Designing a nanobody against a DUF1344 domain-containing protein

The target is a DUF1344 domain-containing protein from Verrucomicrobiae.

Target sequence: MKKTITILSALALSAGLSYAGCGKVDTTSGKITSYDAEKKIIVVEAEGGAKTTLTITPTSKYAGKDGKDVKIEDLQGKTVKVDSEHKKVTSVKEA

Starting nanobody, numbered sequentially along the chain: QVQLVESGGGLVQAGGSLRLSCAASGSISGILWMGWYRQAPGKQREVVATSYPGGLTEYADSVKGRFTISRDNDKNTVDLQMNNLKPEDTADYYCRAFILLTEDYDGDYWGQGTQVTVSS

Co-folded model of the target and the binder:
């Protein structure tokens, strides 16, 4: 008897610790209206006109519509979804 | 207004160490990144090291393993620990930051620079 909740506590332990720093992922959708490699930023403008300035880093990843890796330069002027942590870009995907 | 103020430059013998510090002051709501640049006489300004949010750092190849950038978000400071200095590290060193005041008032700021001279 008892495929018990005992296994539950082991799963909760391993899952809970990995969440401590990761709960702050933001998703920003809109058009990349500015990219400046020297200033290390992109600006994403939502349909309502709201602008979000985010920093790009050596670990930021960029993908086209098909999910293949692209350069950030290929995404200028495109509609994208941007995942970020504390305004540091994790990934950009062409919508 | 925002000001970046560097300190710690000077004359040092090759093989020696020096620590640069930069403090950002003013009405600051956030800092996207802070970093160090340098310009040697007759050369273009180049990036030395960058500190990104979340502890990610990036270094020029010429300084990897010798220089360490560190950032204190509570004090809005960025430091550059420079070890095993070489004559080719002689330059004016500039603090730079991209600072958020508001979403409408983001800005790229430079310090005035501090001279580092490494003698052989």
């Amino acid at each position: 008897m008892k495929k018990t909740i005992t296994i539950l506590s082991a799963l909760a332990l391993s899952a809970g610790l990995s969440y401590a720093g990761c709960g702050k992922v933001d998703t920003t959708s809109g058009k990349i209206t500015s990219y400046d490699a020297e200033k290390k930023i992109i600006v994403v403008e939502a349909e309502g006109g709201a602008k979000t300035t985010l920093t790009i880093t050596p670990t930021s990843k960029y993908a086209g519509k098909d999910g293949k890796d692209v350069k950030i330069e290929d995404l200028q002027g495109k509609t994208v979804k941007v995942d970020s942590e504390h305004k540091k870009v994790t990934s950009v995907k062409e919508a | 207004q925002v000001q970046l103020v560097e300190s710690g430059g000077g004359l040092v013998q090759a093989g020696g160490s020096l620590r640069l510090s930069c403090a950002a002051s003013g009405s600051i709501s956030g800092i996207l990144w802070m970093g160090w640049y340098r310009q040697a006489p007759g050369k273009q300004r180049e990036v030395v090291a960058t500190s990104y949010p979340g502890g990610l750092t990036e270094y020029a190849d010429s300084v990897k393993g010798r220089f360490t950038i560190s950032r204190d978000n509570d004090k809005n400071t960025v430091d550059l620990q420079m070890n095993n200095l070489k004559p080719e590290d002689t330059a004016d060193y500039y603090c730079r930051a991209f600072i958020l005041l508001t979403e409408d008032y983001d800005g790229d700021y430079w310090g005035q620079g501090t001279q580092v001279t490494v003698s052989s």

Every structure and binding effect here, however believable, is computed rather than measured.

The first mutant, L32I with D106N and D108R, is a far poorer predicted binder than the starting design. Originally, Leu32 in CDR1 rests against the target's Thr55 and Lys87, while in CDR3 Asp106 hydrogen-bonds to target Thr53 and Asp108 lies against Lys39, near the like-charged Glu38. The mutant has no reliable pose, so no single mutation can be blamed.

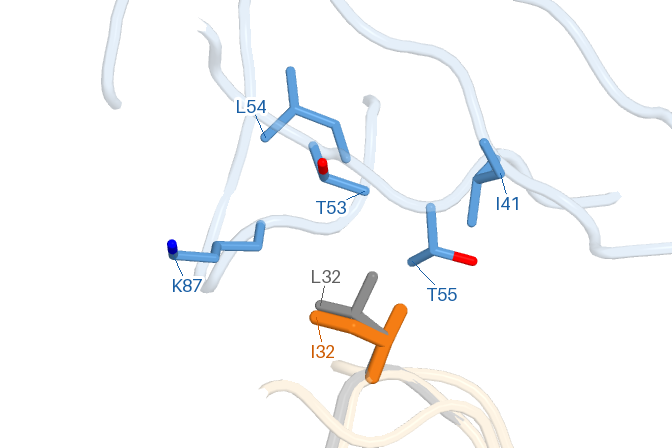
L32I on the earlier pose near target Thr55 and Lys87, with the old side chain gray, the new one orange and target residues blue. Each close-up shows one of several predicted models, with close polar atoms joined by dashes; the text follows the consensus of the predictions, so the two can differ.

Pairing E58F with D108H is predicted to diminish binding sharply. Glu58 in CDR2 normally contacts the target's Pro58. A phenyl ring might seem a good partner for proline, but with both acids replaced, the nanobody cannot be placed with confidence.

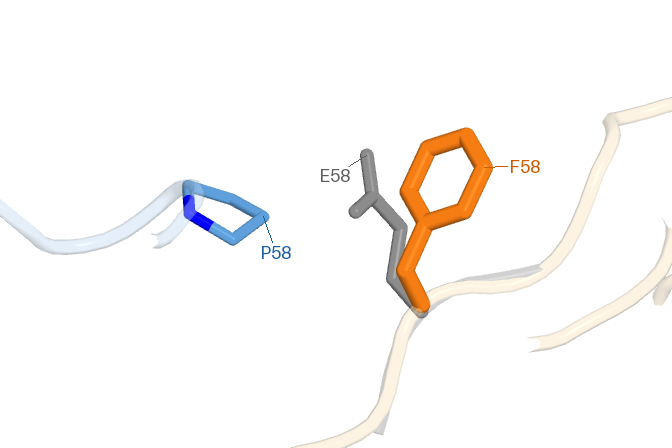
E58F on the earlier pose, beside target Pro58.

T50L, L56H and F98I together give a much poorer predicted binder. In the starting design, Thr50 meets target Lys40, Leu56 lies across Thr57 and Thr59, and Phe98 covers Lys39 and Ile41. No dependable pose emerges to show which change matters.

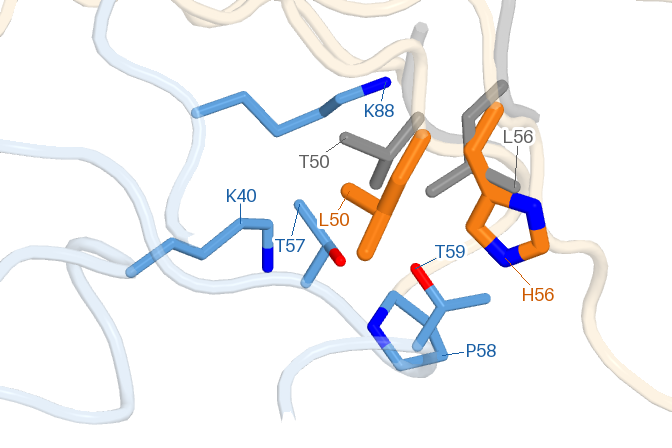
L56H and T50L on the earlier pose, near target Lys40, Thr57 and Thr59.

F98I with D104A, both in CDR3, is predicted to boost binding, and this mutant becomes the working design. Ile98 keeps the contact with target Lys39 but leaves Ile41. Asp104 had no stable partner, whereas Ala104 nestles against target Lys51 and hydrogen-bonds through its backbone to Thr53. The pose shifts, bringing the nanobody's Leu100 onto target Thr53, while its Glu103 gains a backbone-to-backbone hydrogen bond with Thr53 and a salt bridge with Lys87. Closer pairing of CDR3 with this target strand may explain the gain, though neither mutation is tested alone.

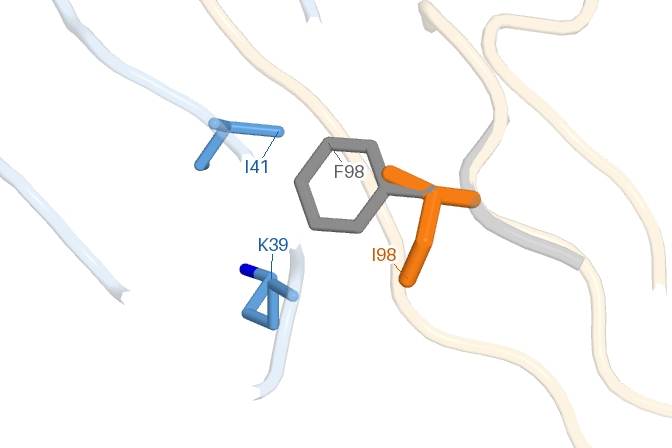
F98I near target Lys39 and Ile41, with the old binder laid onto the new pose.

On its own, L32I makes the working design a far poorer predicted binder. Leucine reaches both Thr55 and Lys87 of the target, but isoleucine reaches only Thr55. The pose moves, breaking the Glu103 salt bridge and the backbone hydrogen bonds from the nanobody's Pro53 to target Lys88 and from Ala104 to target Thr53. Since the two side chains are isomers, shape seems to matter here.

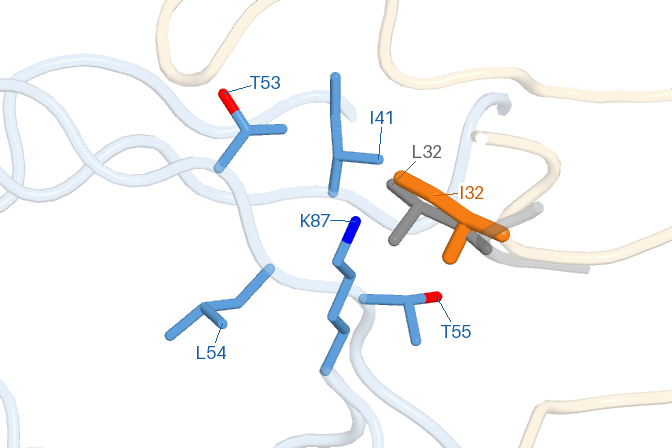
L32I beside target Thr55 and Lys87.

Combining G54D and E103Y is expected to diminish binding greatly. Gly54 in CDR2 only grazes target Lys88, and an acid there might seem attractive. However, tyrosine cannot reproduce the salt bridge from Glu103 to target Lys87, and losing glycine may strain CDR2. Without a trustworthy pose, both explanations remain guesses.

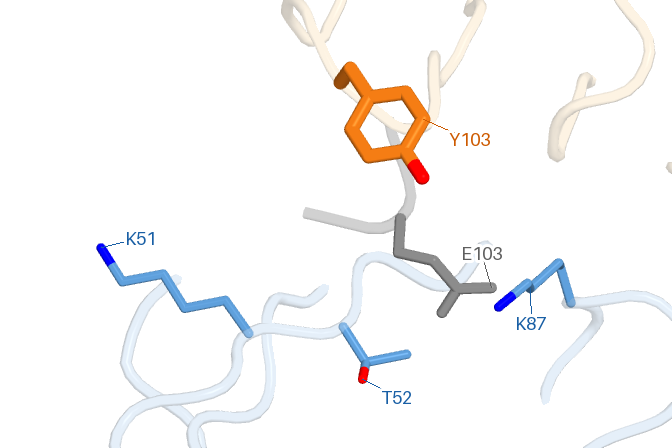
E103Y on the earlier pose, near target Lys51, Thr52 and Lys87.

Y59L with E103H also yields a much poorer predicted binder, again lacking a reliable pose. The nanobody's Tyr59 has no lasting target contact, so suspicion falls on placing a ring at 103, beside target Lys87. An indirect effect of Y59L remains possible.

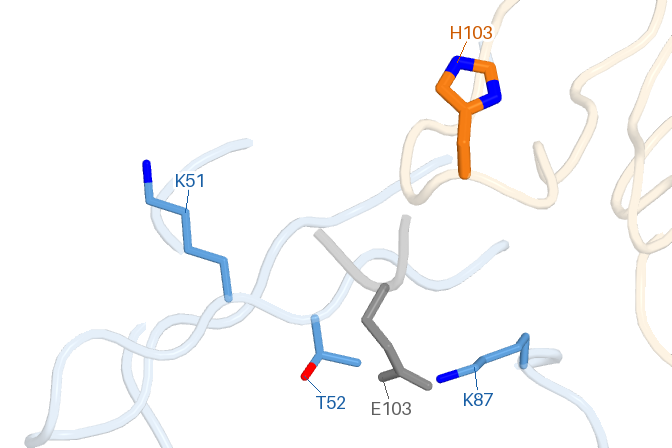
E103H on the earlier pose, near target Lys51, Thr52 and Lys87.

G30I is predicted to boost binding and joins the working design. Gly30 in CDR1 had no consistent contact, but isoleucine lies against target Lys87, and Glu103 gains a further backbone hydrogen bond to target Thr53. Lysine has a long hydrocarbon stem below its charged tip, which probably makes it a good surface for an aliphatic side chain.

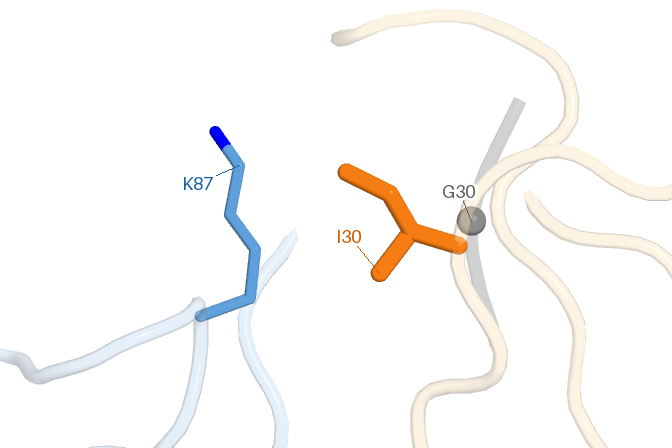
G30I beside target Lys87.

With Y52F, predicted binding is essentially unchanged. Either ring at this CDR2 position sits against the target's Lys40, Thr57 and Pro58, suggesting that the hydroxyl adds little. The working design keeps tyrosine.

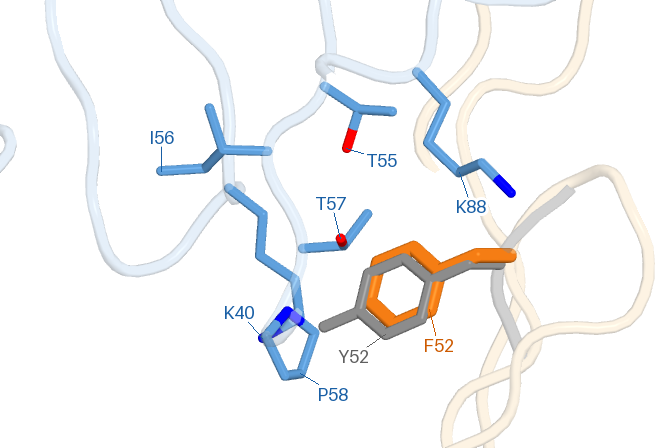
Y52F among target Lys40, Thr57 and Pro58.

E103N is neither a better nor a poorer predicted binder. In a shifted pose, asparagine retains the backbone pairing with target Thr53, trades the Lys87 salt bridge for a hydrogen bond, and also hydrogen-bonds to Thr52 and the Lys51 backbone. The negative charge therefore seems dispensable when other polar contacts replace it. Glu103 stays.

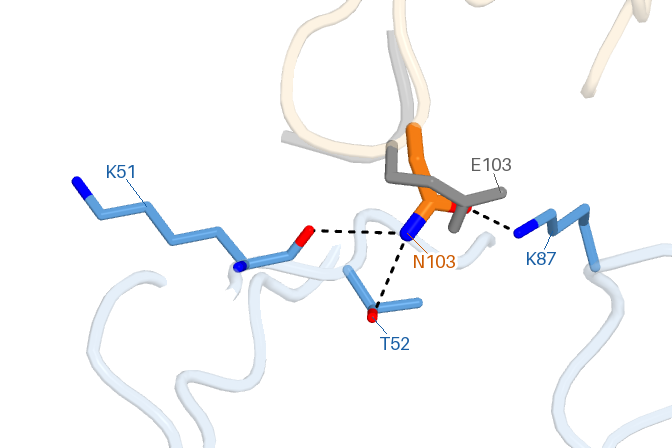
E103N near target Lys51, Thr52 and Lys87, with the old binder laid onto the new pose.

The CDR3 mutations I98L, Y105D and D106H make a better predicted binder, and all are carried forward. Leu98 contacts target Lys39 as isoleucine did, and residue 105 still only brushes Thr53. Asp106, which by now forms a salt bridge with target Lys39, gives way to a histidine that hydrogen-bonds to that lysine and lies against both it and Ile41. This added packing may outweigh Leu32 slipping off target Thr55, but the credit belongs to the set.

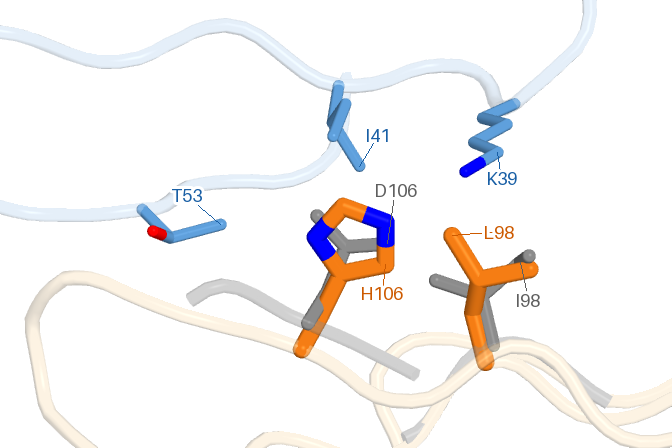
D106H and I98L near target Lys39, Ile41 and Thr53.

L32N is predicted to diminish binding severely. Asparagine touches and hydrogen-bonds to target Thr55 but abandons Lys87, and Glu103 loses a backbone hydrogen bond to target Thr53. Isoleucine at 32 also left Lys87, so leucine's value probably lies in reaching that lysine.

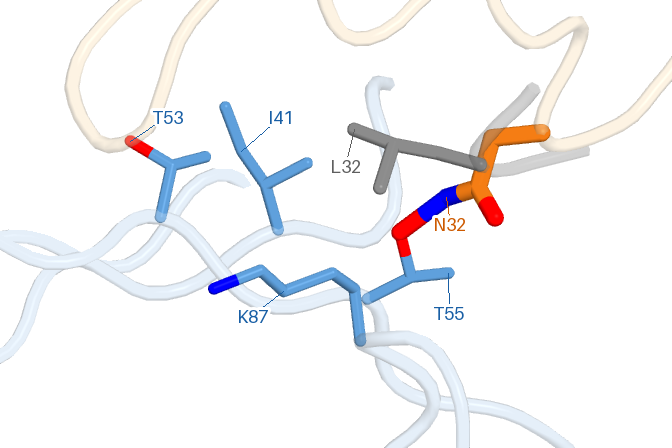
L32N near target Thr55 and Lys87.

A mutant carrying R96Y, L98G and L100E is a far poorer predicted binder, with no credible pose. These CDR3 mutations remove Arg96's salt bridge to target Glu38, the leucine against Lys39, and the hydrophobic cover over Thr53 and Lys87. Any of these losses could contribute.

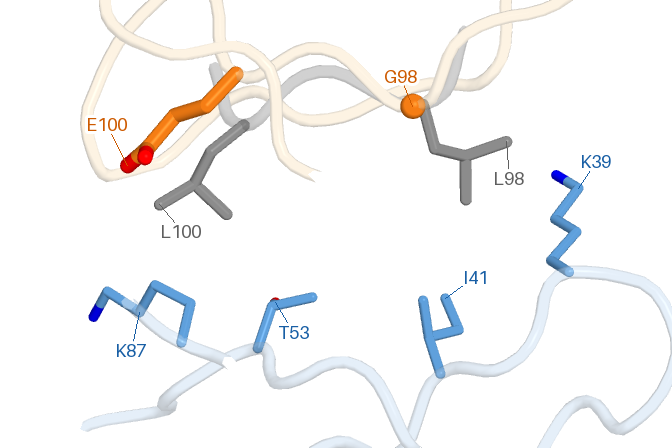
L100E and L98G on the earlier pose, near target Lys39, Thr53 and Lys87.

Y52S with L56F is predicted to diminish binding steeply, and the pose becomes uncertain. Serine is too small to span the target's Lys40, Thr57 and Pro58 as the aromatic rings do, while phenylalanine may fit badly where Leu56 meets Thr57 and Thr59. The two effects cannot be separated.

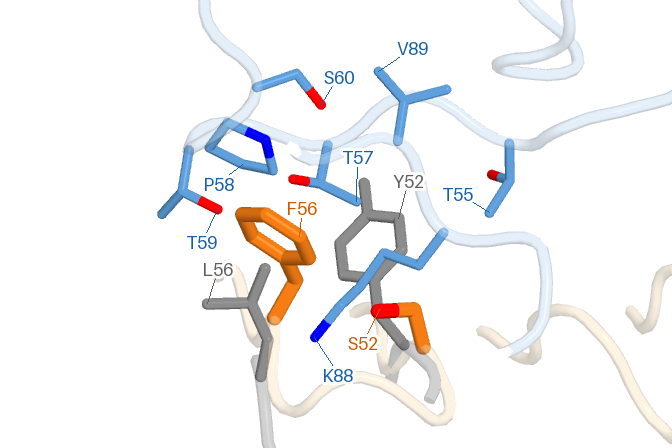
L56F and Y52S on the earlier pose, near target Thr57, Pro58 and Thr59.

Together, L56V, R96T and D108S produce a much poorer predicted binder. Valine only skims the target threonines that leucine lay against, Thr96 loses the salt bridge to target Glu38, and Ser108 hardly reaches Lys39. Each new side chain is smaller, so lost reach is a likely common cause.

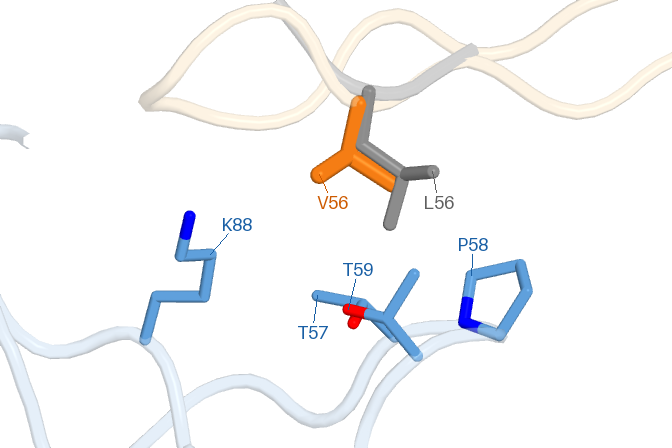
L56V near target Thr57, Pro58 and Thr59.

R96K with A104D is expected to diminish binding strongly. Lys96 keeps the positive charge but scarcely reaches target Glu38. Asp104 loses alanine's close fit to target Lys51 and its backbone hydrogen bond to Thr53. Elsewhere, Leu100 leaves target Lys87, Glu103 loses its backbone pairing with Thr53, and His106 its hydrogen bond to Lys39. New contacts from the nanobody's Pro53 to target His86 and from Leu98 to Ile41 apparently do not compensate.

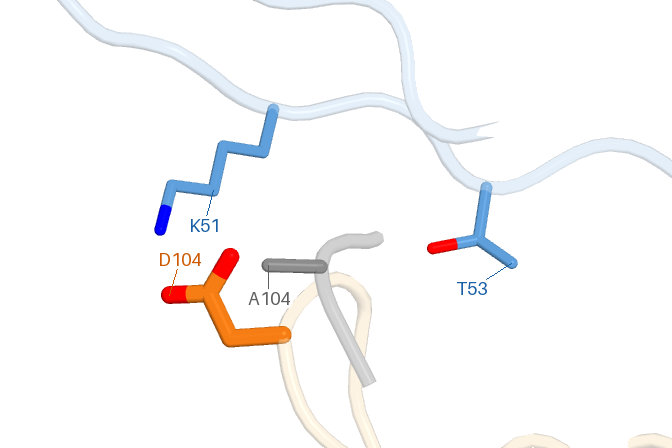
A104D beside target Lys51 and Thr53.

The best design overall carries G30I, F98L, D104A, Y105D and D106H. It is a far better predicted binder than the starting nanobody, and its interface is modelled with confidence.

Final sequence: QVQLVESGGGLVQAGGSLRLSCAASGSISIILWMGWYRQAPGKQREVVATSYPGGLTEYADSVKGRFTISRDNDKNTVDLQMNNLKPEDTADYYCRALILLTEADHGDYWGQGTQVTVSS

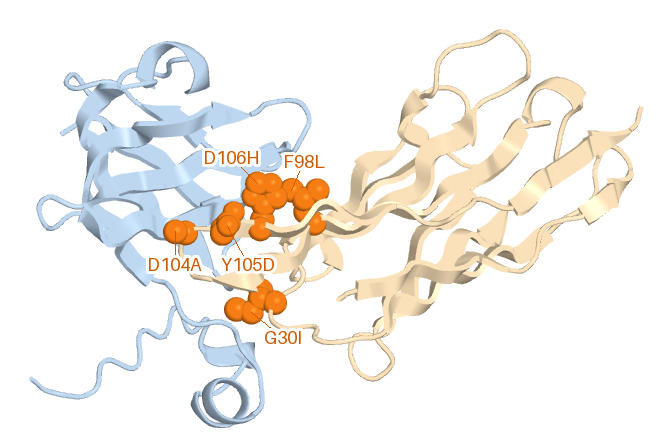
The final complex, with the target pale blue, the nanobody pale orange and side chains that differ from the start as orange spheres.

Against this lysine-rich surface, the predictions favor packing along the lysines over simply adding acids. Target Lys87 is best served by the nanobody's Ile30, Leu32 and Leu100, with glutamate or asparagine at 103 as a polar partner. Target Lys39 is surrounded by Leu98, His106, Asp108 and Trp33, which was never varied and also hydrogen-bonds to its backbone. A small alanine at 104 accompanies CDR3's backbone hydrogen bonds to target Thr53. Elsewhere on the nanobody, the favored design has an aromatic ring at 52 over target Lys40, Thr57 and Pro58, leucine at 56 against Thr57 and Thr59, and arginine at 96 to reach Glu38.

The clearest changes to avoid are isoleucine and asparagine at 32. Rings at 103, a return to aspartate at 104, and replacements at 56, 96 or 108 also look unfavorable, although that evidence comes only from combined mutations.